Shaping a nanobody against a bacterial FeS cluster biogenesis protein

A binder at this site has to cover hydrophobic side chains while accommodating the charges beside them. The target, a bacterial FeS cluster biogenesis domain-containing protein, presents leucine, isoleucine, methionine and proline next to several acidic residues and a lysine.

Target sequence: MKQKQIFEITDNAAKQIIKSSESTDSKDWPLRIAVNVSEDGKFNYLMGFDQSKEEDLRLKINSVEIIISPDSMIHLKNCKLDFVELDKGKGTREFIFLNPNDPAYTPPDDSLDENITHDL

Starting nanobody sequence: QLQLVESGGGLVQPGGSLRLSCEASGFTVSNHGMGWYRQAPGKQRELVAFIIDEVVIIYADSVKGRFTISRDNAKNTVYLQMNSLRPEDTAIYYCAALLPRGGKLKLYWGKGTPVTVSS

The two are predicted to dock like this:
């Protein structure tokens, strides 16, 4: 049997998505997640509350209803959506896509250790 | 040229089973995302099942545990096994393939095969 969750949403991200749907009066709308790949291979992520279209894949993950078109889903399989503080000490949090399909994706532990050791 | 031909639809009693087939020509099914959609009278076409790759398959919640999508690469064919059919499964079922068009990936649709589940 195939796995149920092929896209992940962390608790931090799910809480913020639900908070955003309430504050913008979008609680009846699923969250659209999309990826456009530029000619140079860059992944451009888009998020927004939207009505479902006929082609959409509909998933319920961590209490969040999301919609993804098939052309985006081929780039989002095994991706994890998180909501984290990127700049230590600033206190601002942002959504990030931990996406192994993205050529610019660097796993945090391997990338951090390698860059610090060699560049310093 | 590119062609998707659905078959296997028909009239079936509730609780019954049907197997839909989609034979593709002009491309290789194993190299592309493939899926089944359905359109009930007066409703928007909706996803039923989609094979993203050999591992990743997505089902609509309404059909999970009852329907199974598969493909036979030797026959260049995609199947939809439909078990425990209900009247609300009544629809025209469309095969779809995710193919390049104008530099982007888009769904290409078959003509559809009607399925009627009546008590």

Every structure and binding outcome here comes from computation, and nothing has been measured. Numbering runs sequentially along each chain and follows no antibody scheme.

In the starting model, the binder's CDR2 residues Phe50, Ile52 and Ile58 and CDR3 residues Leu98, Leu105 and Leu107 cover a patch formed by target Leu57, on a strand, and Pro70, Met73 and Ile74, in a helical region. Binder Asp53 pairs with target Lys77, while the framework meets target Glu54, Glu55 and Leu57.

The first variant combines I58D and L107P. Binder Ile58 rests on target Ile6, Leu57 and Met73, and binder Leu107 on target Glu55 and Pro70. Predicted affinity is far lower than for the starting design. No reliable pose emerges, plausibly because aspartate puts a charge among hydrophobic groups while proline constrains CDR3.

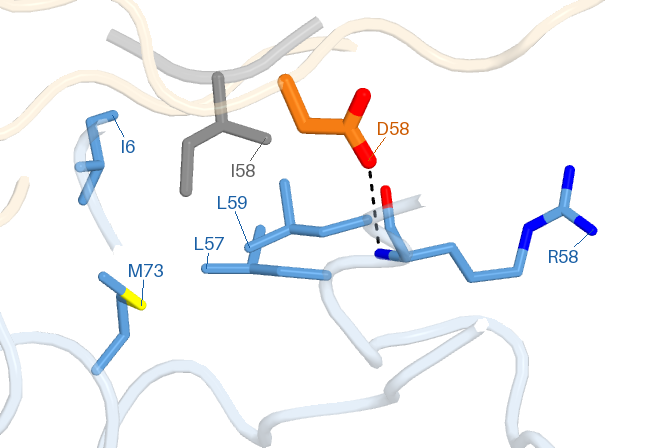
I58D near target Ile6, Leu57 and Met73, with the old side chain gray, the new one orange and target residues blue. Throughout, dashed lines are the polar contacts of just the one model drawn; the text goes by what most predictions agree on, which may be fewer bonds.

I52R and D53R replace an isoleucine touching target Met73 and Ile74 and the aspartate paired with target Lys77. This variant is predicted to bind much more weakly. Its placement is uncertain, but two arginines would probably repel the lysine as well as forfeit the salt bridge.

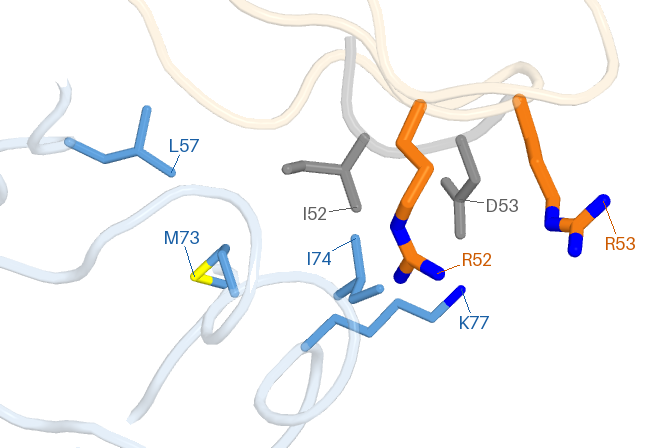
I52R and D53R laid onto the earlier design's pose, with target Met73, Ile74 and Lys77.

L105I moves the branch point of a side chain lying against target Asp71 and Ile74. Predicted affinity is essentially unchanged, so the starting design stays. The isoleucine only grazes those residues, while binder Ile58 gains contact with target Leu59. Close packing at position 105 may matter little.

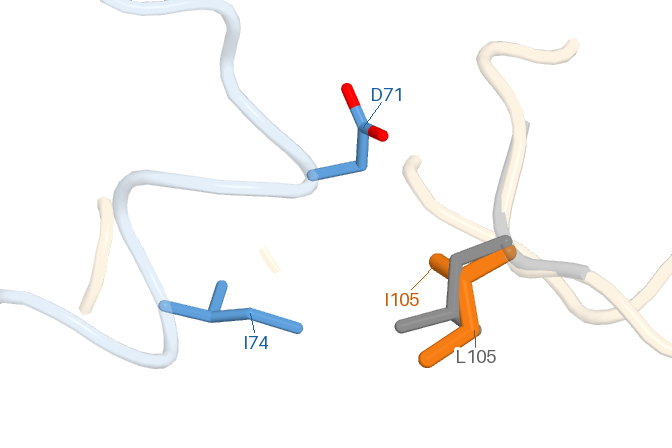
L105I beside target Asp71 and Ile74.

F50M replaces a ring seated on target Leu57 and Pro70, and I57A shortens a binder residue with no steady target contact. Together they lower predicted affinity. The model gives no dependable pose. Flexible methionine may cover the patch less well than a ring, though either mutation could be responsible.

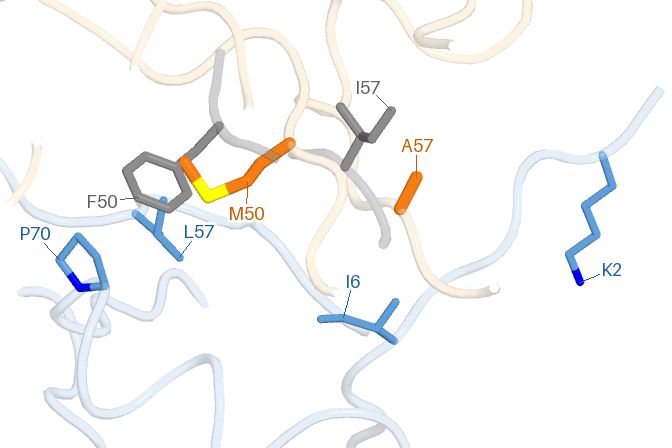
F50M and I57A with target Lys2, Ile6, Leu57 and Pro70.

The next variant carries I52W and L98M. Binder Ile52 touches target Met73 and Ile74, and binder Leu98 touches target Pro70, Asp71 and Ile74. Predicted affinity decreases sharply, and the pose is unresolved. Both replacements are hydrophobic, which suggests a problem of shape, perhaps the bulk of tryptophan.

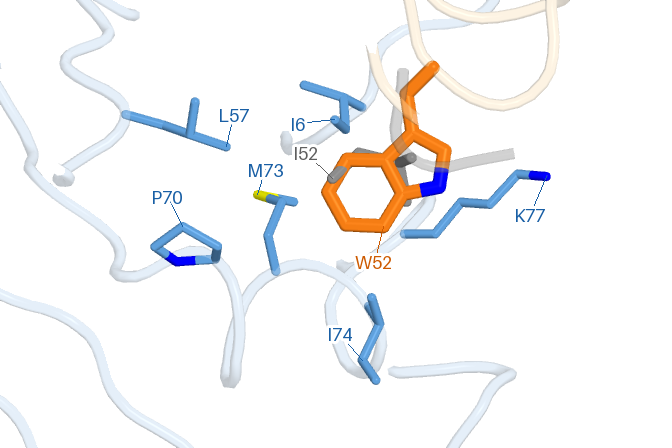
I52W among target Pro70, Met73, Ile74 and Lys77.

I57D alone changes binder Ile57, which has no lasting contact with the target. The variant is predicted to bind more weakly and cannot be placed with confidence. Contacts do not explain this, although the isoleucine might support the shape of CDR2.

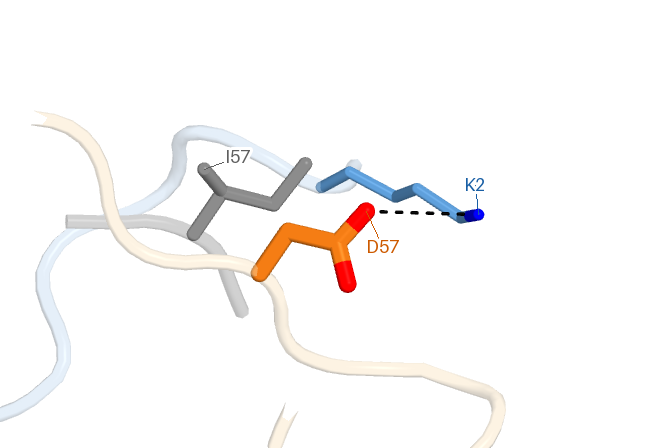
I57D with target Lys2.

D53P replaces the binder's salt-bridge partner for target Lys77. Predicted affinity is much lower, with no trustworthy pose. Proline both removes the charge and restricts the backbone, and either effect could account for the loss.

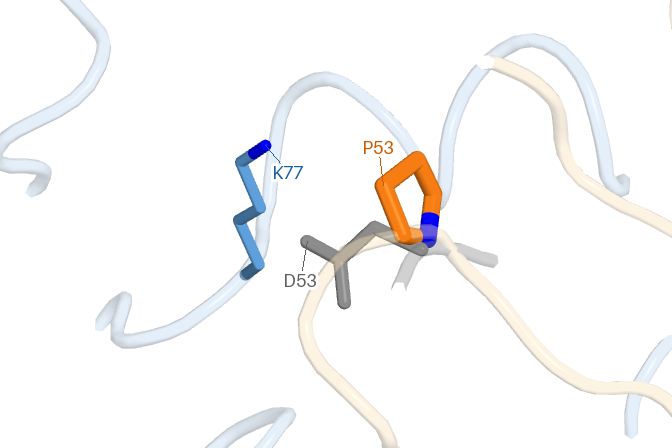
D53P beside target Lys77.

I58L reshapes the side chain on target Ile6, Leu57 and Met73, while L107E replaces the leucine on target Glu55 and Pro70. The pair is predicted to bind far more weakly, and its geometry is uncertain. Repulsion from target Glu55 is a reasonable suspect, but the two mutations are not separated.

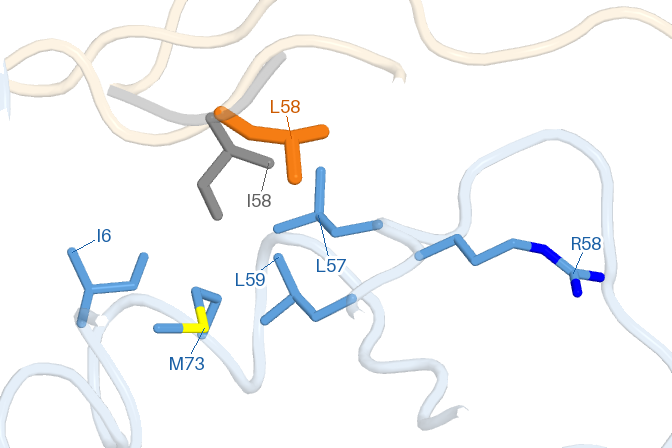
I58L laid onto the earlier design's pose, with target Ile6, Leu57 and Met73.

L105E puts an acid in place of the leucine against target Asp71 and Ile74. Predicted affinity increases, and this becomes the best design so far. The glutamate lies against target Ile74, presumably using its methylene groups while its charge stays in water. The contacts do not explain the gain, particularly with an acidic target residue nearby.

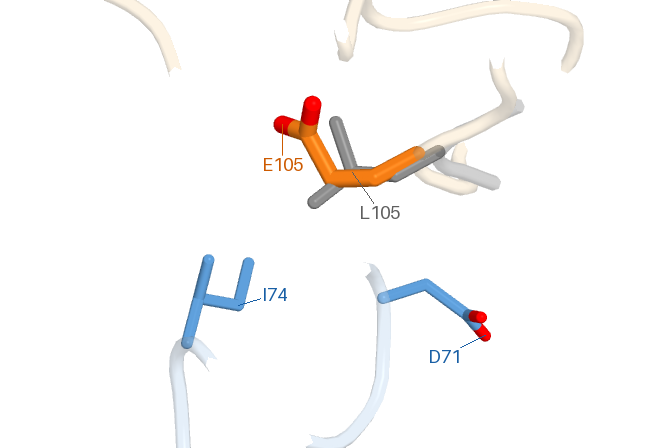
L105E with target Asp71 and Ile74.

On that design, V56I enlarges a valine touching target Ile6 and Lys77, and E105L returns the glutamate on target Ile74 to leucine. Predicted affinity is lower. Binder Ile56 keeps the same partners, and the leucine only brushes target Asp71 and Ile74. Losing the glutamate is the likelier cause, given its effect alone.

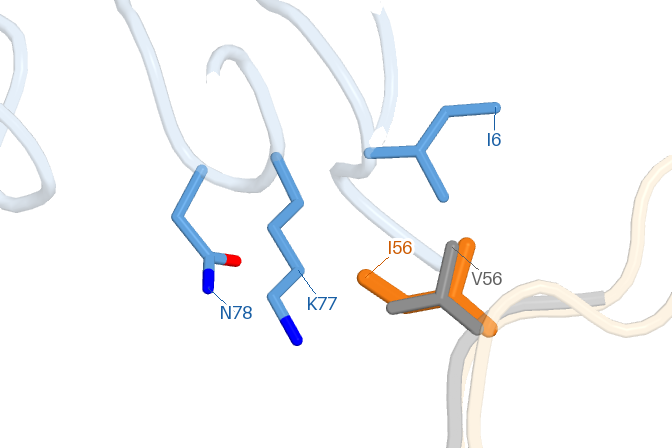
V56I near target Ile6, Lys77 and Asn78.

I58Y and E105Y put tyrosines in place of the isoleucine on target Ile6, Leu57 and Met73 and the glutamate on target Ile74. This variant is predicted to bind much more weakly. One or both rings may be hard to accommodate in this design, but there is no reliable pose to show which.

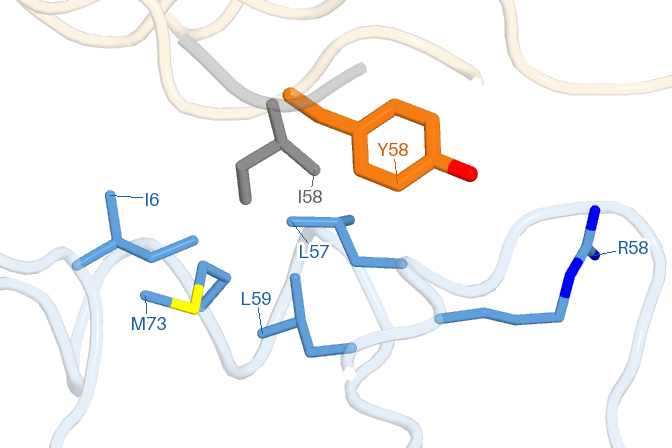
I58Y with target Ile6, Leu57, Arg58, Leu59 and Met73.

V55E and V56S make two neighboring binder valines polar. Val55 has no steady partner, while Val56 touches target Ile6 and Lys77. Predicted affinity is higher, and both mutations are carried forward with L105E. The serine keeps the valine's partners and the new glutamate finds no stable contact, so the contacts leave the gain unexplained. Polar groups may simply suit this stretch of CDR2.

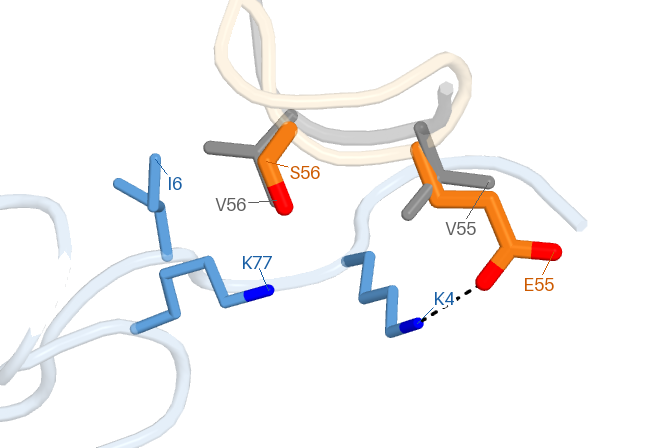
V55E and V56S near target Lys4, Ile6 and Lys77.

S56H replaces that serine on target Ile6 and Lys77, and E105P replaces a glutamate that now rests on target Asp71. Predicted affinity stays about level, and neither is kept. The histidine retains both partners and adds a hydrogen bond to target Asn78. The proline skims target Asp71 and Ile74, and binder Lys104 forms a salt bridge with that aspartate. These additions may offset the loss of the glutamate.

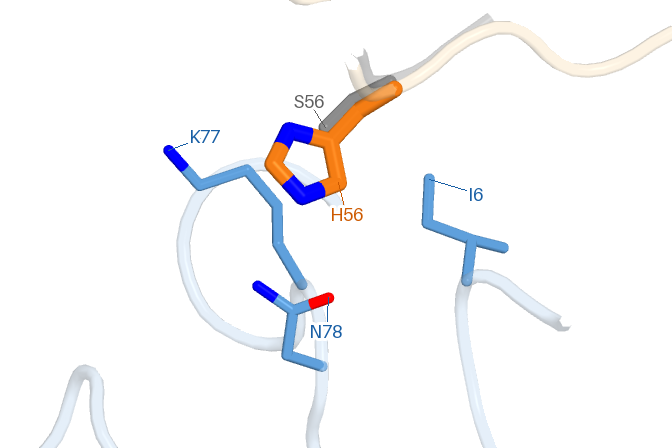
S56H with target Ile6, Lys77 and Asn78.

I58D is next paired with L98F. In the best design so far, binder Ile58 touches target Ile6 and Met73, and binder Leu98 covers target Pro70, Asp71 and Ile74. Predicted affinity decreases greatly, and no convincing pose appears. Burying a charge, crowding the helix with a ring, or both could be the cause.

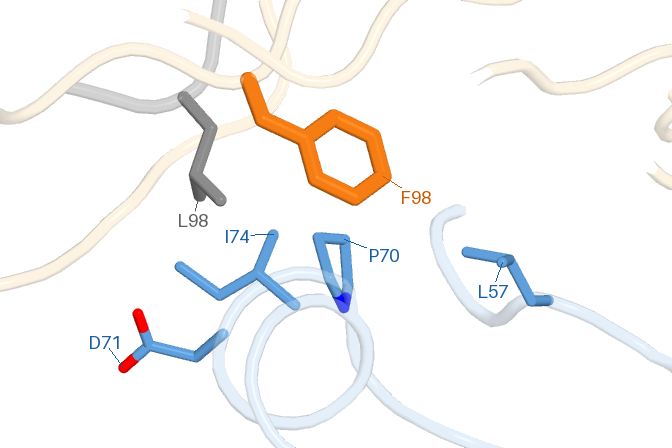
L98F beside target Pro70, Asp71 and Ile74.

I58E places a longer acid at the position facing target Ile6 and Met73, and L107V shortens the leucine on target Glu55 and Pro70. The variant is predicted to bind far more weakly, with its placement unresolved. Glutamate would be costly to strip of water here, and valine may not reach the leucine's partners.

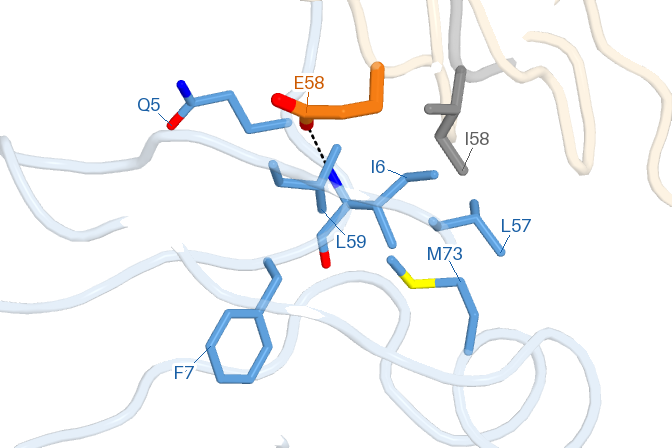
I58E among target Ile6, Leu57, Leu59 and Met73.

F50I replaces the ring on target Leu57 and Pro70, and L98M the leucine on target Pro70, Asp71 and Ile74. Predicted affinity is much lower. The new isoleucine hardly reaches target Leu57, the methionine keeps only target Pro70, and binder Ile52 loses target Ile74. Target Asp71 gains a contact with binder Lys104 and a hydrogen bond from the backbone of binder Glu105, but these apparently cannot make up for thinner hydrophobic packing.

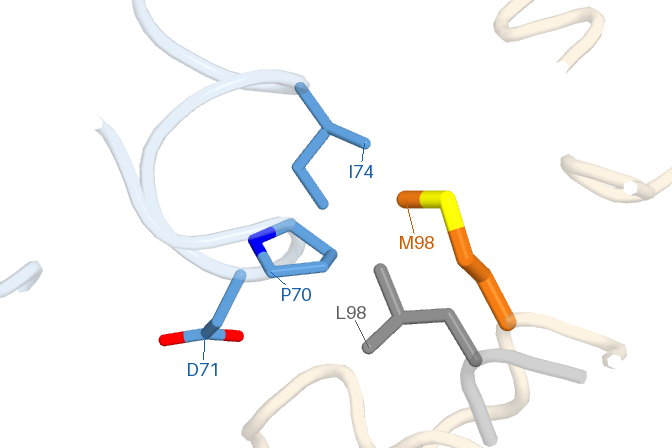
L98M with target Pro70, Asp71 and Ile74.

G33A adds a methyl group to a CDR1 glycine with no steady target contact, and I58Y replaces the isoleucine on target Ile6 and Met73. This variant is predicted to bind more tightly and becomes the best design so far. The alanine lightly touches target Ile74. The tyrosine lies along target Leu57, Arg58 and Leu59 and hydrogen bonds to the backbone of that arginine. A flat ring with a hydroxyl plausibly suits this strand, though neither mutation is isolated. The earlier loss with I58Y may therefore reflect E105Y or the different surrounding sequence.

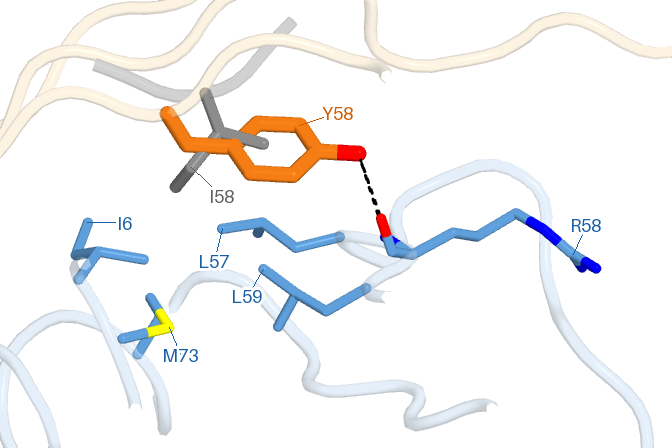
I58Y alongside target Leu57, Arg58 and Leu59.

F50W enlarges the ring on target Leu57 and Pro70, while Y58I removes the tyrosine from the target strand. Predicted affinity decreases. Tryptophan keeps the phenylalanine's partners, and isoleucine returns to target Ile6 and Met73 without the hydrogen bond. The lost strand contacts are a likely cause, although the larger ring may contribute.

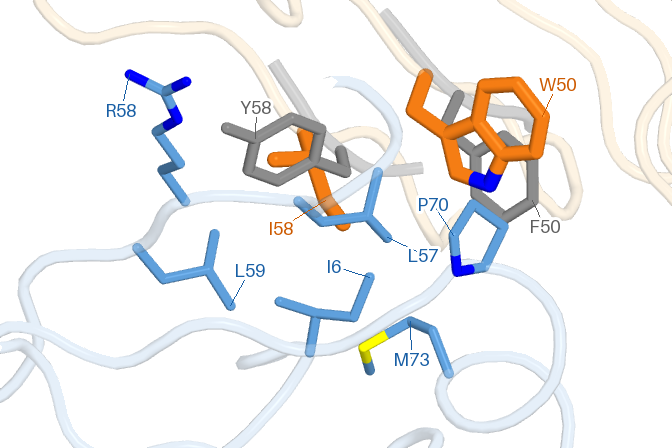
F50W and Y58I with target Ile6, Leu57, Arg58, Pro70 and Met73.

Y58H replaces the tyrosine along target Leu57, Arg58 and Leu59, and L98N replaces the leucine over target Pro70, Asp71 and Ile74. The pair is predicted to bind much more weakly and yields no dependable pose. Histidine may fall short of the strand backbone, and asparagine offers a polar amide to a largely hydrophobic surface.

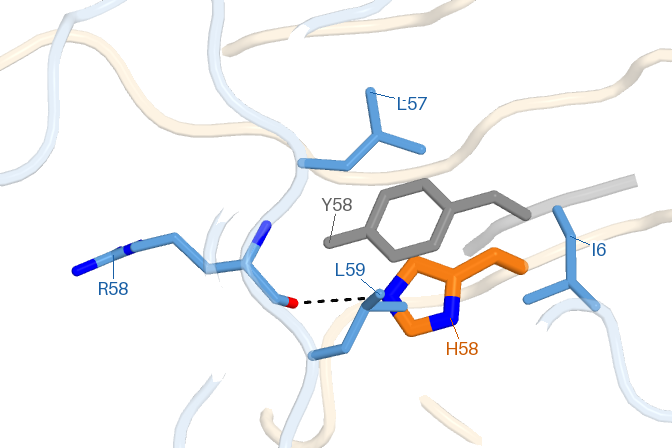
Y58H near target Ile6, Leu57, Arg58 and Leu59.

The best design overall carries G33A, V55E, V56S, I58Y and L105E. Its predicted affinity is far higher than that of the start, and its interface is modelled with moderate confidence.

Final nanobody sequence: QLQLVESGGGLVQPGGSLRLSCEASGFTVSNHAMGWYRQAPGKQRELVAFIIDEESIYYADSVKGRFTISRDNAKNTVYLQMNSLRPEDTAIYYCAALLPRGGKEKLYWGKGTPVTVSS

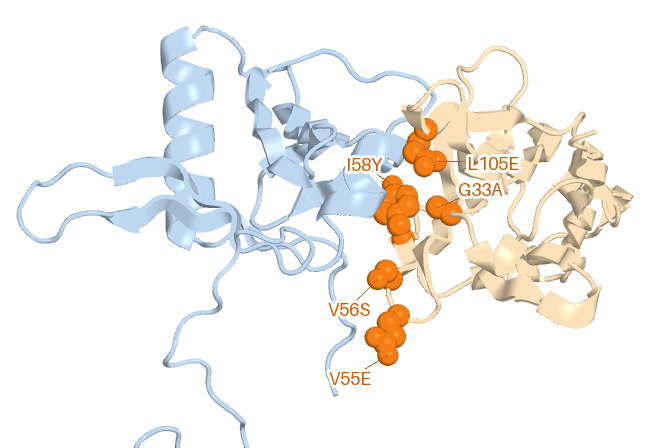
The final complex, with the target pale blue, the binder pale orange and side chains that differ from the start as orange spheres.

Against this target, the predictions favor a closely fitted hydrophobic center: binder Phe50 on target Leu57 and Pro70, binder Ile52 on target Met73 and Ile74, and binder Leu98 and Leu107 around target Pro70. Every variant that alters these positions has lower predicted affinity, even with hydrophobic replacements, although each carries two mutations. Beside that center, the predictions favor binder Asp53 paired with target Lys77 and, in company with Ala33, binder Tyr58 along the target strand. Framework residues Tyr37, Gln44, Arg45 and Leu47 also contact the target but are never varied.

Polar side chains are favored at binder position 105, as glutamate, and at positions 55 and 56, as a glutamate and serine pair. The predictions argue against proline at binder position 53 and aspartate at 57. On the less direct evidence of paired mutations, they also argue against acids at 58 or 107, arginines facing target Lys77, and changes of size or shape in the hydrophobic center.